The target is a response regulator from a Xanthomonadales bacterium.

Target sequence: MTVPLLRSQAAILVVDDDPDILDLVEILVSEAGLQPHCHADGDSALAALDRGDCEPALALLDILMPVMDGHELADALRQRRPQLPILFVSGFSPRRVSISDEGGPTALLHKPFRPQQLLEQIRLLLEQV

Starting antibody Fv, numbered sequentially along each chain: VH: QVQLVQSGAEVKKPGASVKVSCKASGYNFKFLDMHWVRQAPGQGLEWIGEFLIVFSKTNYNEKFKSKATMTVDTSTNTAYMELSSLRSEDTAVYYCASRVIIGEPGLNYYWGQGTLVTVSS VL: DIQMTQSPSSLSASVGDRVTITCSASSSVTNLYWYQQKPGKAPKLLIYDASHLQSGVPSRFSGSGSGTDYTFTISSLQPEDIATYYCQQLDNTSSTFGQGTKVEIK

Folding the sequences together gives this model.
Amino acid sequence: MTVPLLRSQAAILVVDDDPDILDLVEILVSEAGLQPHCHADGDSALAALDRGDCEPALALLDILMPVMDGHELADALRQRRPQLPILFVSGFSPRRVSISDEGGPTALLHKPFRPQQLLEQIRLLLEQV
Amino acid sequence: QVQLVQSGAEVKKPGASVKVSCKASGYNFKFLDMHWVRQAPGQGLEWIGEFLIVFSKTNYNEKFKSKATMTVDTSTNTAYMELSSLRSEDTAVYYCASRVIIGEPGLNYYWGQGTLVTVSS
Amino acid sequence: DIQMTQSPSSLSASVGDRVTITCSASSSVTNLYWYQQKPGKAPKLLIYDASHLQSGVPSRFSGSGSGTDYTFTISSLQPEDIATYYCQQLDNTSSTFGQGTKVEIK
């Protein structure tokens, strides 16, 4: 199975407090020809955005994180970039995760995921912009 | 190149348990999906389950969910499968197999040499 | 779970013959693999994603199909191709093998 060509060099902001997931996503995104910008927490991601170190085409956010969760981070990112596509990544949850359609494109990917699932979701979101 | 080396053959009595090991080398262990497959004498391949190491998650064939327990030890790059309450029908060769999760699909899919487990009175 | 029905269960053919093995799934699958297993050996992957040849596998082996129906072909059977062949599906939470096809030389 071949994945259609993604936009080259698009920056992907990746935020997850699990260093193993960060390593996995960084490699997968890089091998797809995209530029990962990885952070272990929301504060460091926002600081990098505010300094201009990253102009993300999409943010990939873990939901369950200490201090600032993925929903809070998404709100903060969308205050800066209202139409920024967001892909949430969620572990096991008995509750339904609500996805608002008031901002830019939004999708949810459950952990565990296969590499093709991740890359396809990124592609779909990037095509909506 | 991933190499998988399994522990040696075991002979067990009904009701005992056995733990088969599978030591991986040649790739970053956390980025392997480790599968277990069995093959009874003269029979086909049966998938037991998989351990998605980076996620610390398991998926079991329902048939084996109460029989098999899969674990990993990331400090020794070794996967384990324990079989409990052994019966003569559990006599089989047990394989570990790994799939590399990074890179092109299917490029690095490797099998261990197999471990014969014999269950007899 | 998805059931994989492989046909035939065995076959006998001459060197140089075209050999065809089929695998039918009880519902649509996305990841389909073909393996060769020789007696006393671990299985060897030949085809991934239904039609992609694994590195180092001779071009006489091929696969095709989609959805529920898949075909594995040996274009010109060689003496070293005596083996049992298996299909396998792998979805996000489970996997199933076909029952195998034993290939022999007449």

All structures and effects described here come from computation, and none has been measured experimentally.

## Variant 1: VL position 49

The first substitution is D to W at position 49 of VL, where the CDR-L2 aspartate hydrogen-bonds to the backbone of target M1. Its predicted effect on target engagement is comparable to that of the starting residue. Tryptophan loses the bond and only grazes target Q116, suggesting that the bond contributes little. The starting design is retained.

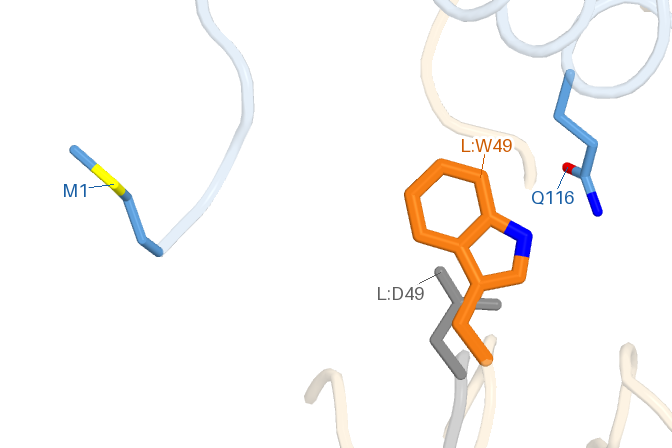
D to W at VL position 49 with target M1 and Q116, showing the old side chain in gray, the new one in orange and target residues in blue. Only one of the repeated predictions is pictured each time, with dashes for its possible hydrogen bonds; a bond that most other predictions lack is treated as absent in the text.

## Variant 2: VH position 50

VH E50, in CDR-H2, forms a salt bridge with target R114. If E to D at position 50 is introduced, binding is likely to be poorer. No reliable pose emerges, and the substitution is dropped. Aspartate keeps the charge but is one methylene shorter, so the bridge may depend on glutamate's reach.

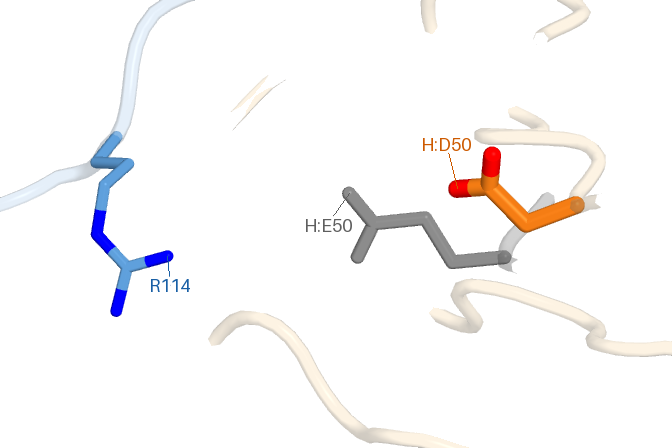
E to D at VH position 50, with target R114.

## Variant 3: VH position 55

In CDR-H2, VH F55 packs against target I21, L24, K111, P112 and F113. Changing F to L at position 55 is predicted to make the antibody bind much worse. The variant cannot be placed with confidence and is discarded. Leucine is hydrophobic too, but probably cannot cover this largely nonpolar patch as a flat ring does.

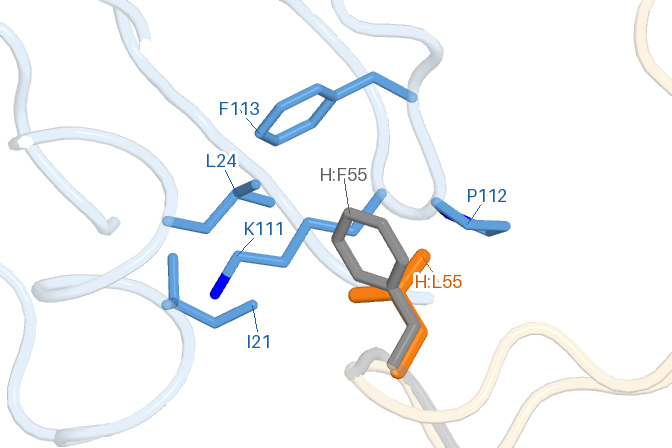
F to L at VH position 55, overlaid on the earlier pose with target I21, L24, K111, P112 and F113.

## Variant 4: VL position 30

The substitution T to I at position 30 of VL replaces a CDR-L1 residue with no consistent target contact. Predicted engagement improves, and this becomes the best design so far. Isoleucine only brushes target Q116, but VL N92 now packs against target Q117. The benefit may therefore be indirect, with VL settling more closely against this helix.

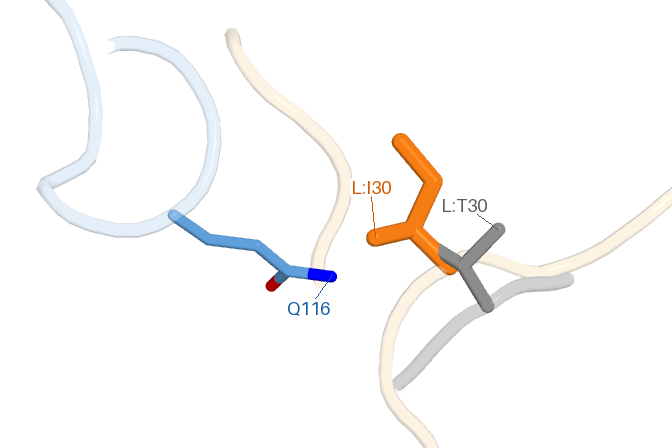
T to I at VL position 30, with target Q116.

## Variant 5: VH position 99

VH R99, in CDR-H3, lies near the similarly charged target R114. With R to T at position 99, binding is likely to be far poorer, so arginine stays. Threonine makes no stable target contact, while VH I101 gains packing on target P115. These contacts do not explain the loss. Arginine may support the loop or organize nearby acidic side chains, outweighing any repulsion.

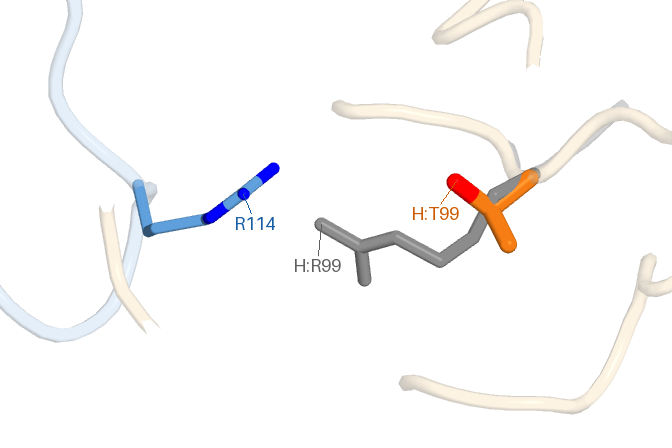
R to T at VH position 99, with target R114.

## Variant 6: VH position 106

VH G106, also in CDR-H3, has no persistent contact with the target. Substituting G to Y at position 106 makes the antibody bind better in the prediction, and tyrosine is carried forward alongside VL I30. The ring packs on target M1, VH I102 gains target L28, and VL N31 hydrogen-bonds to target Q116. Replacing a flexible glycine may steady the loop and help both chains seat.

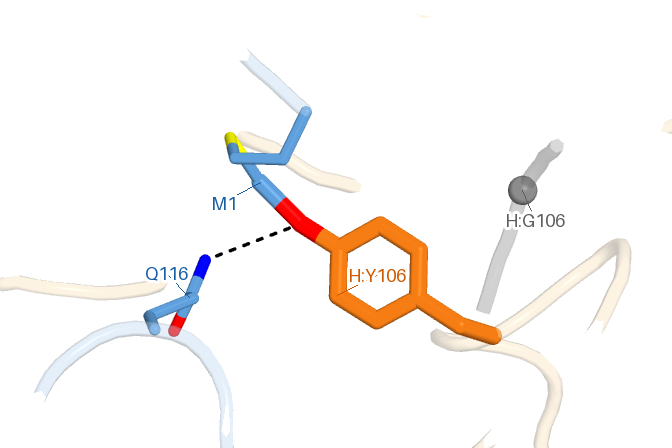
G to Y at VH position 106, with the old binder overlaid on the new pose beside target M1 and Q116.

## Variant 7: VH position 57

The next substitution, K to V at position 57 of VH, alters a CDR-H2 residue that rests on target P112. Modelled engagement is reduced relative to the best design so far, and lysine is kept. Valine still packs on that proline, but contacts change elsewhere. VH I102 trades target L28 for L24, and the hydrogen bonds from VH G103 to target E31 and VL N31 to target Q116 disappear. The cost seems to lie in this wider rearrangement.

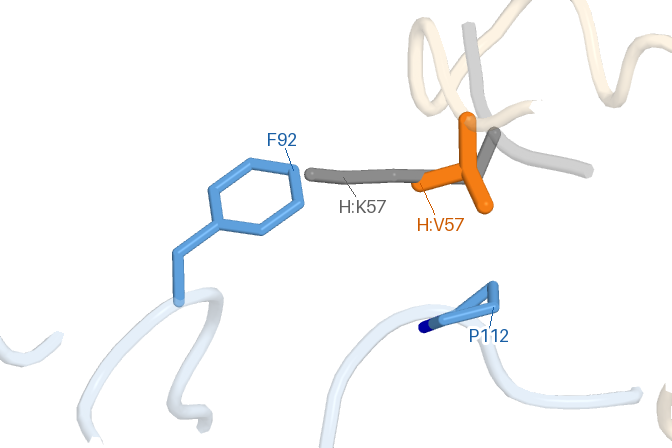
K to V at VH position 57, with target F92 and P112.

## Variant 8: VH position 55

F to Y at position 55 of VH adds a hydroxyl to the ring that contacts target I21, L24 and K111 through F113. Binding is expected to be much poorer, and the variant is set aside. Tyrosine hydrogen-bonds to the backbone of target F113 but loses target L24, while VL N31 and N92 lose target Q116 and Q117, respectively. Accommodating the hydroxyl plausibly displaces the ring at a cost the new bond cannot repay.

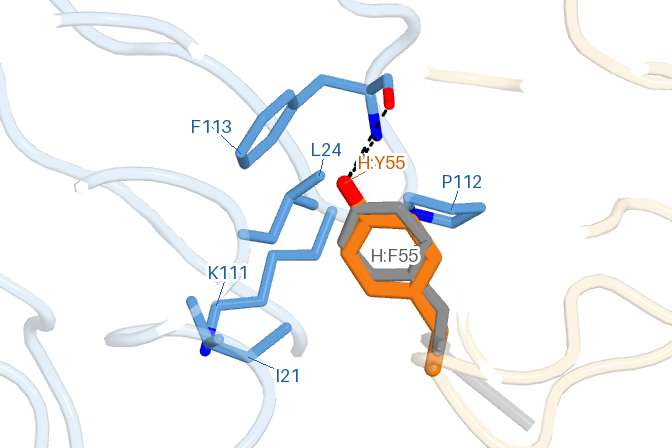
F to Y at VH position 55, with target I21, L24, K111, P112 and F113.

## Variant 9: VH position 55

Here the substitution is F to N at position 55 of VH, replacing the ring that spans target I21, L24 and the K111 to F113 loop. The antibody is predicted to bind far worse, and phenylalanine remains. No dependable pose is found. A small polar amide presumably offers little to this hydrophobic surface.

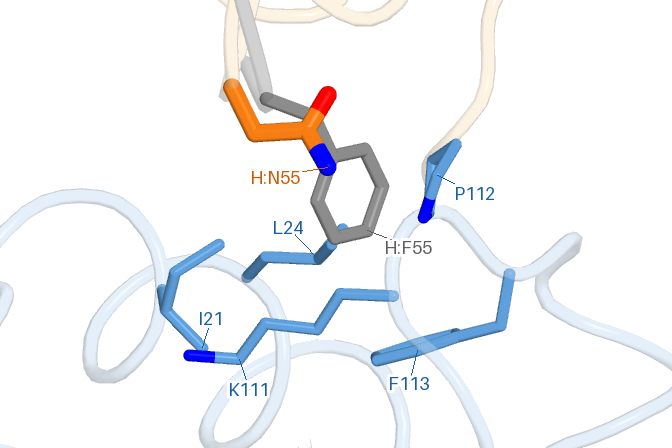
F to N at VH position 55, overlaid on the earlier pose with target I21, L24, K111, P112 and F113.

## Variant 10: VH position 103

The backbone of VH G103, in CDR-H3, hydrogen-bonds to target E31. The computed effect of G to Y at position 103 is reduced engagement, so it is not adopted. Tyrosine packs against the glutamate, but the hydrogen bond is gone. Glycine may permit a close approach or backbone conformation that a bulky residue prevents.

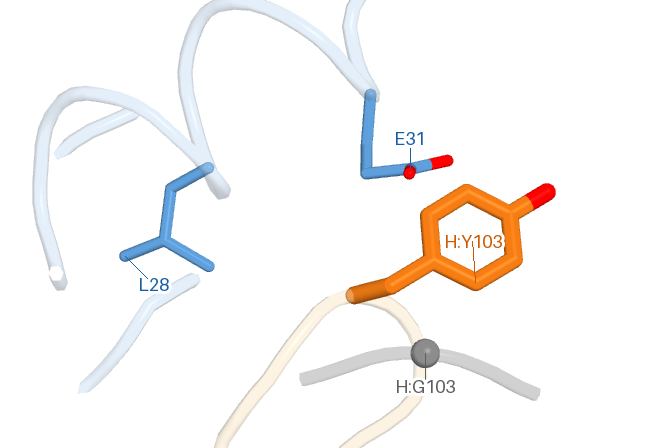
G to Y at VH position 103, with target L28 and E31.

## Variant 11: VH position 32

VH L32, in CDR-H1, makes no regular contact with the target. If L to F at position 32 is made, binding is likely to be poorer, and leucine is therefore retained. The pose shifts, bringing the ring onto target L28 and P115, and VH I101 onto both of these and target L119. Meanwhile VH V54 leaves target L24, and the salt bridges from VH K30 to target D23 and VH D33 to target R114 break. The added packing apparently fails to compensate.

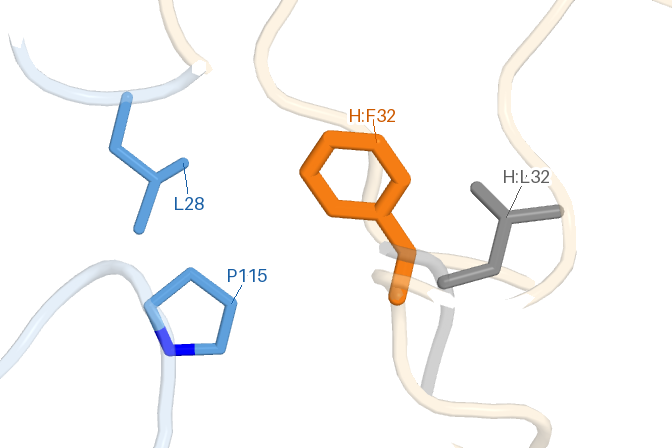
L to F at VH position 32, with the old binder overlaid on the new pose beside target L28 and P115.

## Variant 12: VH position 104

E to P at position 104 of VH changes a CDR-H3 residue that does not steadily touch the target. It is predicted to make the antibody bind better, and joins VL I30 and VH Y106 in the best design so far. Proline makes no steady contact either, so contacts do not account for the gain. It may stiffen the loop, or help by removing a negative charge from the vicinity of an acidic target helix.

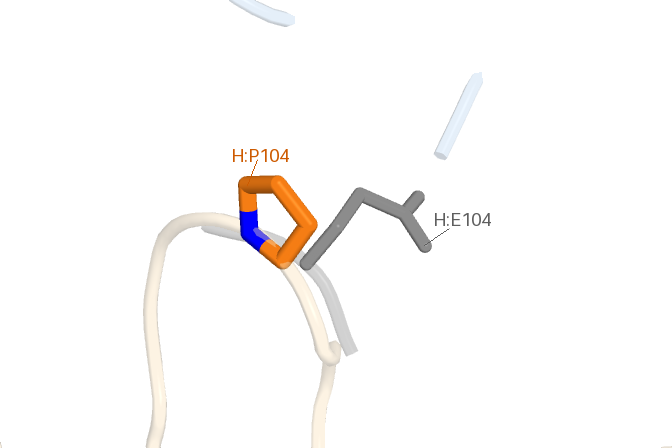
E to P at VH position 104, with no target residue close enough to be drawn.

## Variant 13: VH position 106

In the best design so far, VH Y106 only grazes target E31. With Y to L at position 106, predicted engagement falls sharply, and tyrosine is kept. Leucine packs on target T2, E31 and L119 in a shifted pose, where VH I101 exchanges target L24 for L119. The salt bridges from VH K30 to target D23 and VH D33 to target R114 are lost, as in variant 11. Tyrosine may thus matter more for maintaining the pose than for its own contacts.

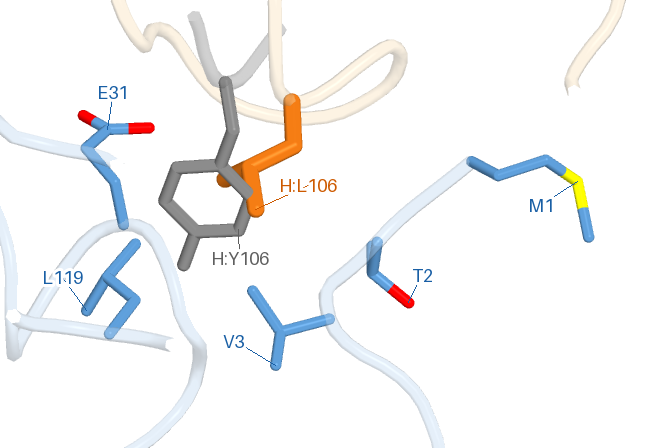
Y to L at VH position 106, with the old binder overlaid on the new pose beside target M1, T2, V3, E31 and L119.

## Variant 14: VH position 52

VH L52, in CDR-H2, now lightly touches target P112 and R114. After L to G at position 52, binding is likely to be much poorer. The variant has no trustworthy pose and is not pursued. Such light contacts hardly explain so large a loss, and leucine may instead brace the loop carrying VH F55.

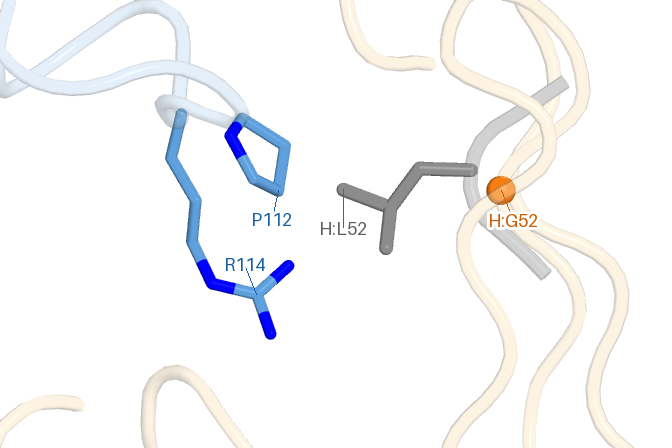
L to G at VH position 52, with target P112 and R114.

## Variant 15: VH position 55

F to G at position 55 of VH removes the side chain lying against target I21, L24, K111, P112 and F113. This is predicted to make the antibody bind far worse, and it is not kept. Again no confident placement is obtained, probably because the hydrophobic patch is left uncovered.

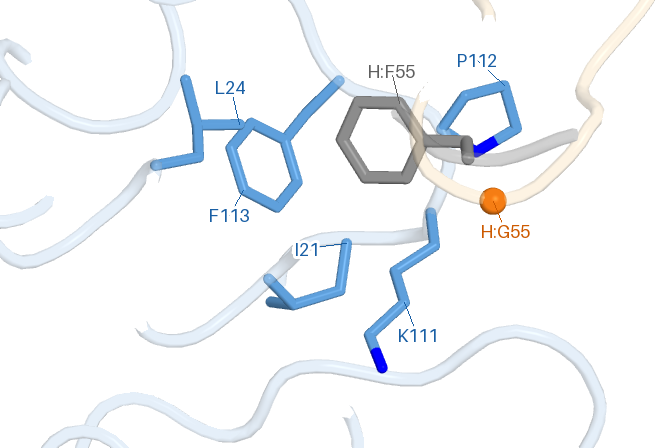
F to G at VH position 55, overlaid on the earlier pose with target I21, L24, K111, P112 and F113.

## What the predictions favor

The best design overall is variant 12, combining T to I at position 30 of VL with G to Y at position 106 and E to P at position 104 of VH. Its interface is modelled with confidence, and its predicted binding is far better than that of the starting design.

Final sequence: VH: QVQLVQSGAEVKKPGASVKVSCKASGYNFKFLDMHWVRQAPGQGLEWIGEFLIVFSKTNYNEKFKSKATMTVDTSTNTAYMELSSLRSEDTAVYYCASRVIIGPPYLNYYWGQGTLVTVSS VL: DIQMTQSPSSLSASVGDRVTITCSASSSVINLYWYQQKPGKAPKLLIYDASHLQSGVPSRFSGSGSGTDYTFTISSLQPEDIATYYCQQLDNTSSTFGQGTKVEIK

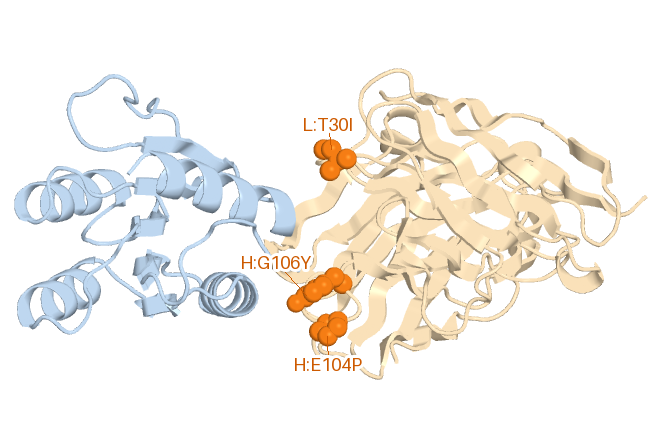
The final complex, with the target in pale blue, the binder in pale orange and side chains that differ from the start as orange spheres.

The predictions favor phenylalanine at VH 55, against target I21, L24 and K111 through F113, over every smaller or more polar replacement tried. VH F31, V54, I101 and I102, none of them varied, extend the nonpolar packing across target L24, I27 and L28. Charge pairing flanks this surface: VH K30 meets target D20 and D23, while VH D33 and E50 meet target R114, with glutamate preferred to aspartate at position 50. Target R114 also makes backbone hydrogen bonds with VL D91 and N92, and VH G103 and VL N31 hydrogen-bond to target E31 and Q116, respectively.

Around this core, the models favor isoleucine at VL 30, proline at VH 104 and tyrosine at VH 106, all at positions that initially lack steady contact. They also favor keeping VH L52, K57 and R99, despite modest or seemingly unfavorable contacts. They argue against bulk at VH 103, and against gaining hydrophobic contacts at VH 32 or 106 at the price of a shifted pose and broken salt bridges.